Dynein light chain roadblock is a small subunit of the dynein motor, which moves cargo along microtubules. The version used here, from the alga Diacronema lutheri, may be a single domain of the chain.

Target: MSTEIEETVKRLTSFKGVKGLFVINQDGIPIRYTFEPELVTHYAALVHQLVNQTRAIVRELDSTDDLVTLRVRSKNHELIIAPEKEYCMCVVHIPDVTHD

The binder was a nanobody, numbered sequentially along the chain shown rather than by an antibody scheme.

Starting nanobody: QVQLQESGGGLVQPGGSLRLSCAASGFTINDYIMGWFRQAPGKEREFVAASVVIFGLTNYADSVKGRFTISTDNAKNTVYLQMNSLNSGDTAVYYCAAEDWLFPKGPGPYEYDYWGQGTQVTVSS

Structure prediction before any mutation:
């Protein structure tokens, strides 16, 4: 389990523009991350709340639907969130602003 | 049953363009890293491009950067490789490959779980 997550982390961080990522469990606790622990704990808490509320919105609009991905683009980067059954993977990505 | 079926290969002049398609069945591409590889006669199979579909992340081999573009159509469960400015060095059999990004297999240099049968691309004057 942890070895599988470690390989996934290595695979994803090798992609262009990926500045880091973190994985949170069902309770919003970071279980794997590439950032400093204090920073990732803050990100995890906020993302956990956002995902729960967004999932609820999607299901309220259509109870047979489910949240697949959530992309939050801000001035400086984007946060790409893939909620899964037992965990949620979050990628911090810099779009092609600096060289394309 | 999992299947990857490439199409769109053919004969093209130098400087020309071609778009390859890879139709996937038995899984959703959104759960996978989708990749393109190629193999010229007498050479080792080489990486061309990959996408982590759900995140929209892409990588390219240096030899094709700026000329090739990987893209996806989730509704058709299909991955594309747009190839522009083709030269004779691009002649090869092109393979589509897929690997579950959550459960990578094995320590080998090719970690993709599934492979298509390939489509021939020939660049000649």
């Amino acid at each position: 389990m942890s070895t599988e997550i470690e390989e996934t982390v290595k695979r994803l961080t090798s992609f262009k523009g990926v500045k880091g990522l973190f994985v949170i469990n069902q309770d919003g606790i970071p279980i794997r991350y590439t950032f400093e622990p204090e920073l990732v704990t803050h990100y995890a808490a906020l993302v956990h709340q956002l995902v729960n509320q967004t999932r609820a919105i999607v299901r309220e609009l259509d109870s047979t639907d489910d949240l697949v991905t959530l992309r939050v683009r801000s001035k400086n980067h984007e946060l790409i969130i893939a909620p899964e059954k037992e965990y949620c993977m979050c990628v911090v990505h810099i779009p092609d602003v600096t060289h394309d | 049953q999992v299947q990857l079926q490439e199409s769109g290969g053919g004969l093209v002049q130098p400087g020309g363009s071609l778009r390859l398609s890879c139709a996937a069945s038995g899984f959703t591409i959104n759960d996978y890293i989708m990749g393109w590889f190629r193999q010229a006669p007498g050479k080792e199979r080489e990486f061309v491009a990959a996408s982590v579909v759900i995140f929209g992340l892409t990588n390219y081999a240096d030899s094709v950067k700026g000329r090739f573009t990987i893209s996806t159509d989730n509704a058709k469960n299909t991955v594309y490789l747009q190839m522009n400015s083709l030269n004779s060095g691009d002649t090869a059999v092109y393979y589509c490959a897929a690997e579950d990004w959550l459960f990578p297999k094995g320590p080998g240099p090719y970690e993709y779980d599934y492979w298509g049968q390939g489509t021939q691309v020939t660049v000649s004057s």

The binding outcomes are predictions computed from modelled complexes of the two proteins; nothing here was measured.

The modelled site on the target combined a nonpolar patch (L12, F15, V18, I80, A82, M89, V91) with charged residues around it, notably R11, E4, E7 and E84. In the starting complex, the nanobody's F55 sat against L12, I80, A82, M89 and V91 of the target, while its backbone hydrogen-bonded to R71. Nearby, A50, V52 and L57 lay against the target's F15, and the side chain of N59 hydrogen-bonded to the backbone of S14 and K16. From CDR3, E99 formed a salt bridge with the target's R11, and W101 covered T8, L12 and M89. Each trial below changed the current lead, the best-scoring design so far.

Trial 1 combined the mutations V52I and I54F in CDR2 with W101H in CDR3. It scored far below the starting design, which remained the current lead. V52 had rested on the target's L12 and F15, I54 on T69 and A82, and W101 on T8, L12 and M89, with a backbone hydrogen bond to T8. In the new model the nanobody had no dependable placement, so no new contacts can be read. Histidine is smaller and more polar than tryptophan, which may have weakened the nonpolar contact, but the three mutations cannot be separated.

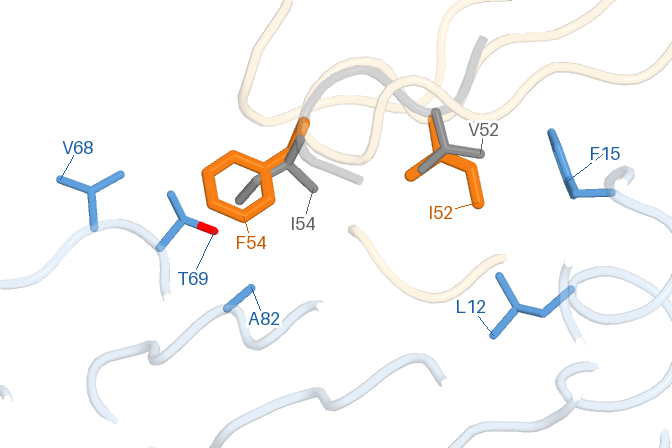
Close-up of I54F and V52I, with the old side chains in gray, the new ones in orange and target residues, including L12, F15, T69 and A82, in blue. In every panel, a dashed line is a polar contact in that particular model; the text goes by what most predictions agree on, which may be fewer bonds.

Trial 2 made one mutation, W101Y, in CDR3. The design scored above the starting one and became the current lead. The backbone hydrogen bond to the target's T8 survived. The ring gave up its packing on T8, L12 and M89, but the residue gained a hydrogen bond to E84. Tyrosine's hydroxyl probably suited this acidic neighbor well enough to repay the lost nonpolar contact.

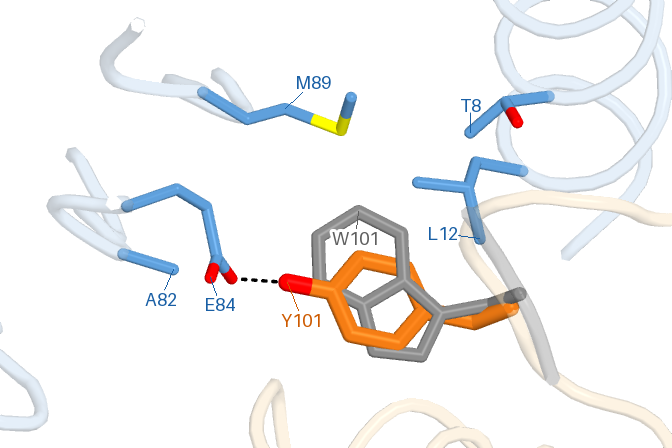
Close-up of W101Y beside the target's T8, L12, E84 and M89.

Trial 3 brought together I33T in CDR1 and Y101R and P109L in CDR3. The modelled interface deteriorated badly, and the current lead stayed. R101 formed a salt bridge with the target's E84, but the backbone bond to T8 was gone. I33 had packed on R11, whereas T33 only grazed F15. L109 gained contact with R11 and S14, yet Y112 lost its hydrogen bond to R11. The new salt bridge apparently did not make up for the losses, though their shares are unknown.

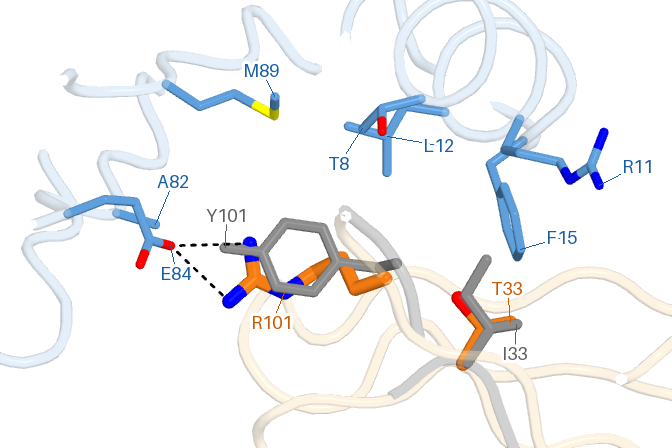
Close-up of Y101R and I33T, with the target's T8, R11, F15 and E84 among the residues drawn.

Trial 4 tested L57H in CDR2. Its predicted binding was far weaker, so L57 was kept. That leucine had packed on the target's F15, V18 and H93; with histidine, the model found no reliable placement for the nanobody. The likely reason is polarity: histidine is a poorer match than leucine for a largely nonpolar surface.

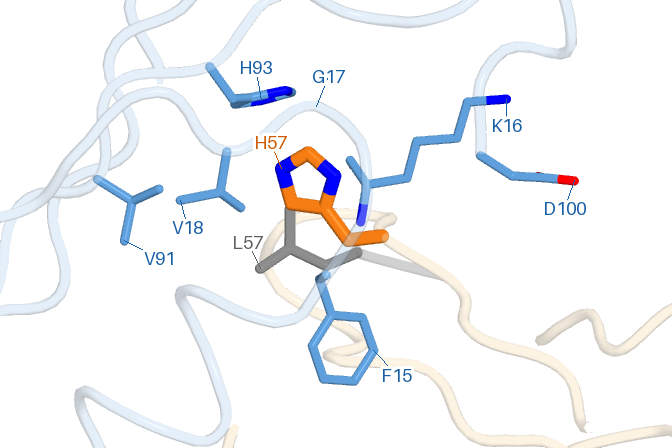
Close-up of L57H near the target's F15, V18, V91 and H93.

Trial 5 tested Y112E in CDR3. It scored below the current lead, which was unchanged. Y112 had hydrogen-bonded to the target's R11, while E112 held no lasting contact, and P104 also came away from E7. An acid might be expected to attract R11, but in this model it did not reach it, and losing the tyrosine's bond probably contributed to the weaker result.

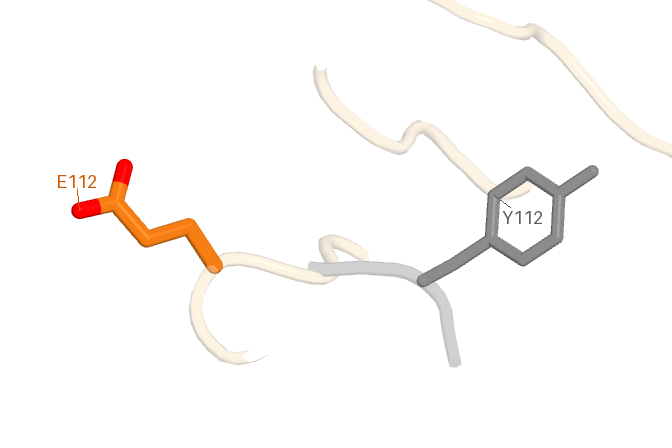
Close-up of Y112E, with the old binder laid onto the new pose and no target residue close enough to be drawn.

Trial 6 paired I54Y in CDR2 with G106A in CDR3. The pair scored far below the current lead, and neither mutation was kept. Before the change, I54 had only light contact with the target's V68, T69 and A82, and G106 with E7 and R11. Afterward the complex could not be modelled with confidence. The old contacts were too slight to explain so large a drop, or to say which mutation caused it.

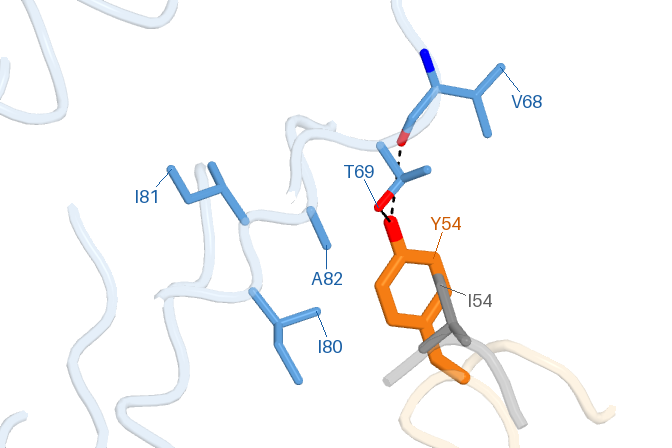
Close-up of I54Y, with the target's V68, T69 and A82 among the residues drawn.

Trial 7 changed three neighbors in CDR3: Y101K, L102F and P104E. The modelled interaction became weaker, and the current lead stood. K101 kept only a faint touch on the target's T8, losing both the backbone bond there and the hydrogen bond to E84. F102 moved from Y87 to T8 and M89. E104 lost the contacts P104 had made with E7, T8 and R11, and F103 left E4. Placing an acid near E4 and E7 probably invited repulsion, but the trial does not isolate that effect.

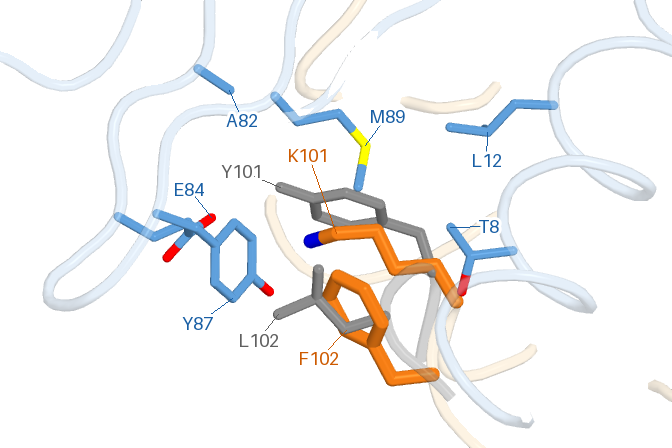
Close-up of L102F and Y101K, with the target's T8, E84, Y87 and M89 among the residues drawn.

Trial 8 returned to position 57 with L57P. It too scored below the current lead, which kept its leucine. P57 still packed on the target's F15, V18 and H93, and I33 gained contact with F15, but F55 next door but one lost its backbone hydrogen bond to R71. Proline is nonpolar, so the contacts survived; its rigid backbone may have disturbed the loop around F55.

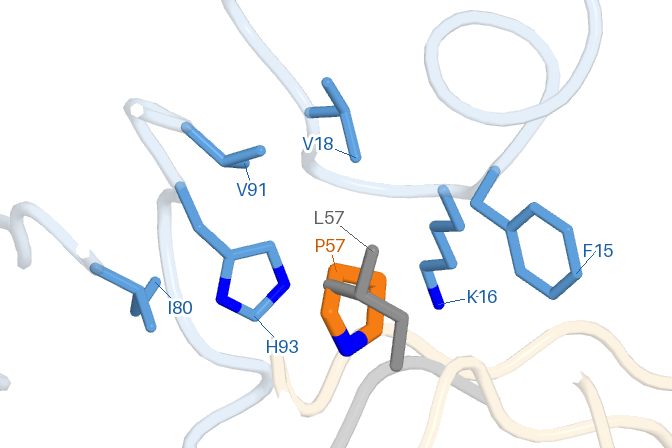
Close-up of L57P near the target's F15, V18, V91 and H93.

Trial 9 combined I54R in CDR2 with Y110W in CDR3. The modelled interface improved, and both mutations entered the current lead. R54 formed a salt bridge with the target's E84, and its side chain hydrogen-bonded to T69 and to the backbone of V68 and P83, while also packing on V68 and A82. Y101 gave up its bond to E84 but packed on T8 and L12. Position 110 had no steady contact before or after. Arginine's positive charge is a natural partner for E84, although Y110W was not tested apart from it.

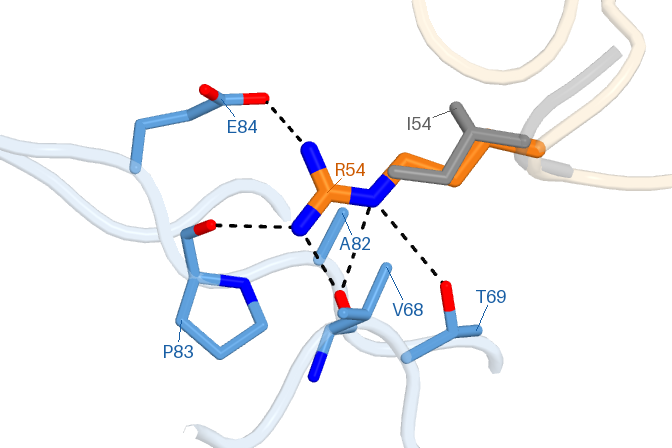
Close-up of I54R among the target's V68, T69, A82, P83 and E84.

Trial 10 tested N30V in CDR1. The design scored below the current lead, so N30 remained. Both side chains only brushed the target's V68. Elsewhere, Y101 regained its hydrogen bond to E84 and F103 met E4, while I33 left F15, R54 lost its bond to the backbone of P83, and Y101 left L12. These mixed shifts do not clearly explain the result.

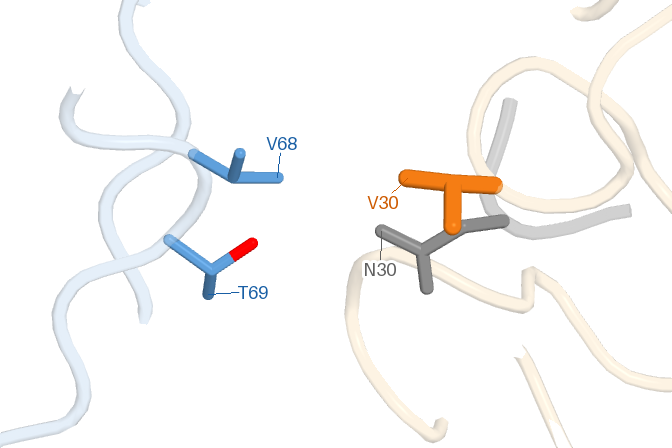
Close-up of N30V near the target's V68 and T69.

Trial 11 paired V52Y with T58D, both in CDR2. Predicted binding became far weaker, and the current lead was retained. V52 had packed on the target's L12 and F15, and T58 had lightly touched F15 and K16; the new model gave no trustworthy arrangement. Tyrosine is much larger and more polar than valine, which may have suited this nonpolar spot poorly, but T58D could also have contributed.

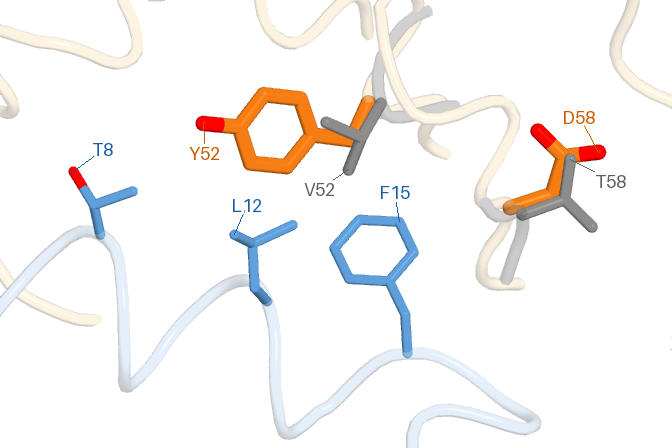
Close-up of V52Y and T58D near the target's T8, L12 and F15.

Trial 12 joined R54S in CDR2 to L102F in CDR3. The result fell far below the current lead, which kept R54 and L102. S54 merely skimmed the target's T69 and R71, losing the salt bridge with E84 and the hydrogen bonds R54 had made. F102 touched the same residues as L102 had: E84, Y87 and M89. Y101 left L12, and Y112 lost its bond to R11. Short, uncharged serine could not replace arginine's link to E84, a plausible main cause, though not an isolated one.

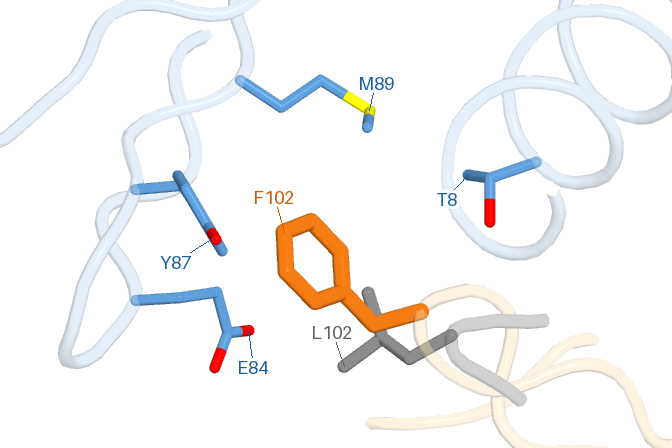
Close-up of L102F near the target's T8, E84, Y87 and M89.

Trial 13 set G56E in CDR2 alongside E99Y in CDR3. The modelled interface deteriorated severely, and the current lead was unchanged. G56 had made only slight contact with the target's R71, whereas E99 had held a salt bridge with R11. No dependable pose emerged. Tyrosine carries no charge to pair with R11, which may account for part of the loss; the share due to G56E is unknown.

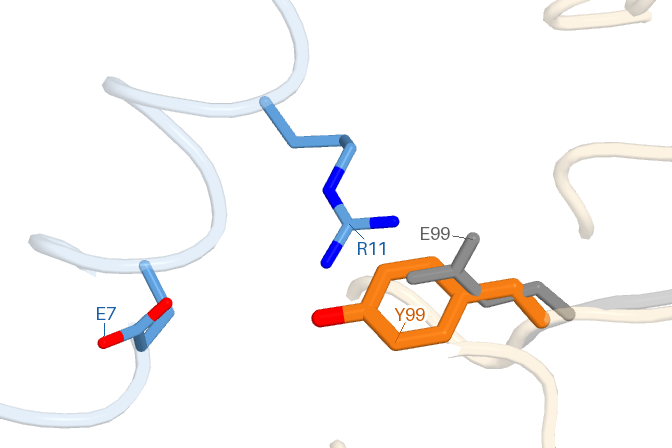
Close-up of E99Y near the target's E7 and R11.

Trial 14 combined N59A in CDR2 with Y101P in CDR3. It scored far below the current lead, so both original residues stayed. The N59 side chain had hydrogen-bonded to the backbone of the target's S14 and K16, and Y101 had packed on T8 and L12 with a backbone bond to T8. The new complex was not modelled reliably. Alanine's side chain cannot hydrogen-bond, a likely handicap, but Y101P may have done equal harm.

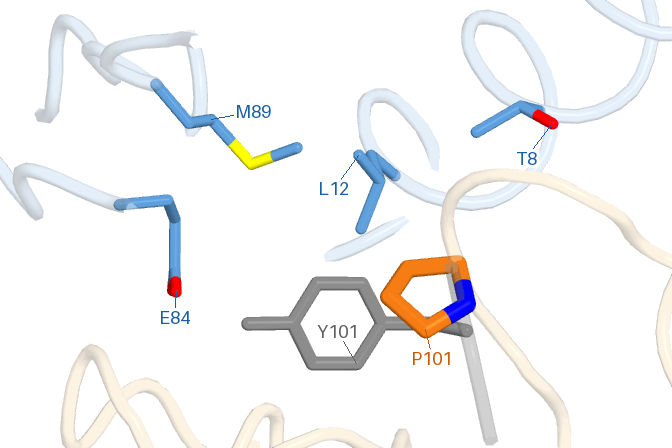
Close-up of Y101P beside the target's T8, L12, E84 and M89.

Trial 15 made three mutations: V52S in CDR2, with E99Q and P104D in CDR3. The modelled interaction was far weaker, and none was adopted. V52 had packed on the target's L12 and F15, E99 had paired with R11, and P104 had lain against E4 and E7. Confidence in the placement was lost. The set put a polar group by a nonpolar spot, removed a charge facing R11 and added an acid near two others; any of these could have hurt.

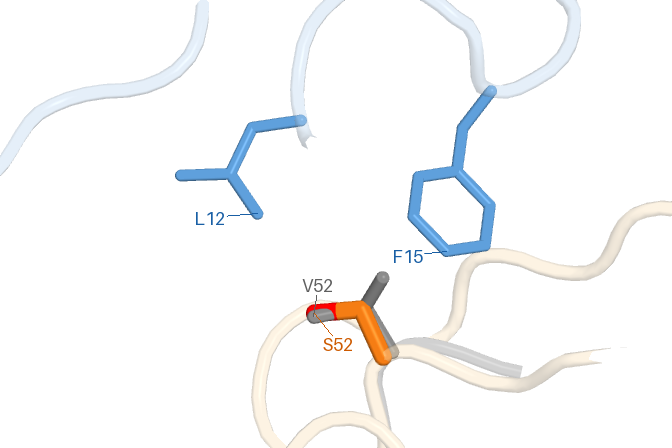
Close-up of V52S near the target's L12 and F15.

Trial 16 combined R54K in CDR2 with F103N and P109M in CDR3. It scored above the current lead and replaced it. K54 kept the salt bridge with the target's E84 and the packing on A82, but gave up arginine's hydrogen bonds and its contact with V68. Y101 regained its hydrogen bond to E84, while I33 left F15. N103 brushed E4 as F103 had, and M109 held no steady contact. Lysine's retained charge and the second link to E84 may have helped, but the three mutations were not separated.

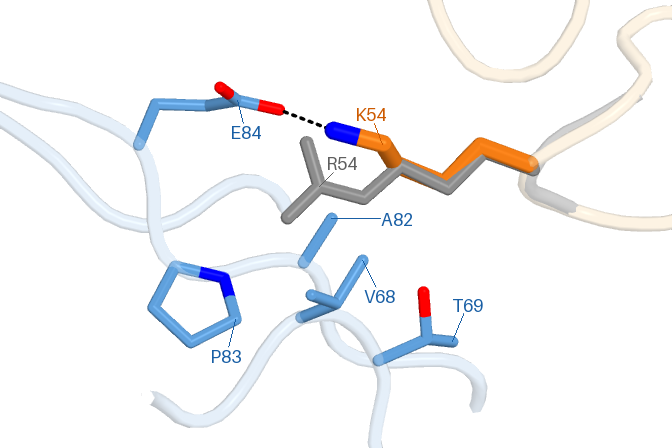
Close-up of R54K among the target's V68, T69, A82, P83 and E84.

That design was the overall best, scoring far above the starting one. It carries I54K, W101Y, F103N, P109M and Y110W.

Final nanobody: QVQLQESGGGLVQPGGSLRLSCAASGFTINDYIMGWFRQAPGKEREFVAASVVKFGLTNYADSVKGRFTISTDNAKNTVYLQMNSLNSGDTAVYYCAAEDYLNPKGPGMWEYDYWGQGTQVTVSS

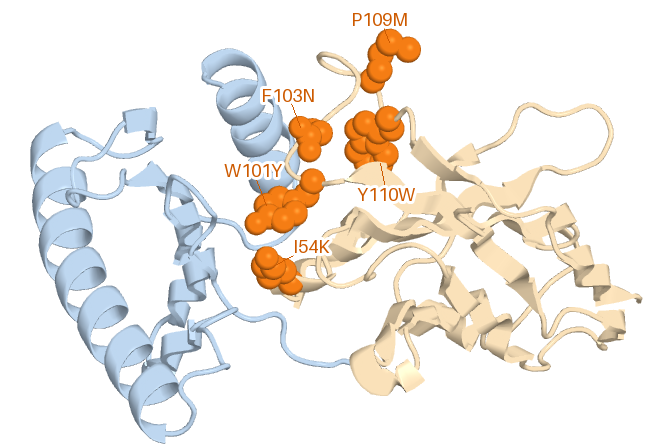
The whole final complex, with the target in pale blue, the binder in pale orange and the side chains that differ from the start as orange spheres.

The predictions favor a nonpolar center framed by matched charges. F55, never varied, fills the patch formed by the target's L12, I80, A82, M89 and V91. Position 57 favors leucine: histidine alone was far worse, and proline worse despite keeping its contacts. Position 52 seems to want valine against L12 and F15, since isoleucine, tyrosine and serine all appeared in failing combinations. At 54, a long, positively charged side chain that reaches E84 looks best; phenylalanine, tyrosine and serine fared badly, though always with companions. At 101, tyrosine beat tryptophan in a direct comparison, while histidine, arginine, lysine and proline appeared only in losing sets. Facing R11, the predictions favor an acid at 99 and tyrosine at 112, with the evidence for 99 coming only from combinations. N59, with its hydrogen bonds to the backbone of S14 and K16, also seems worth keeping, as does N30, although the contacts do not show why. What to avoid is polar side chains against the nonpolar patch, loss of the charges that meet R11 and E84, and, more tentatively, acids at 104, close to the target's own E4 and E7.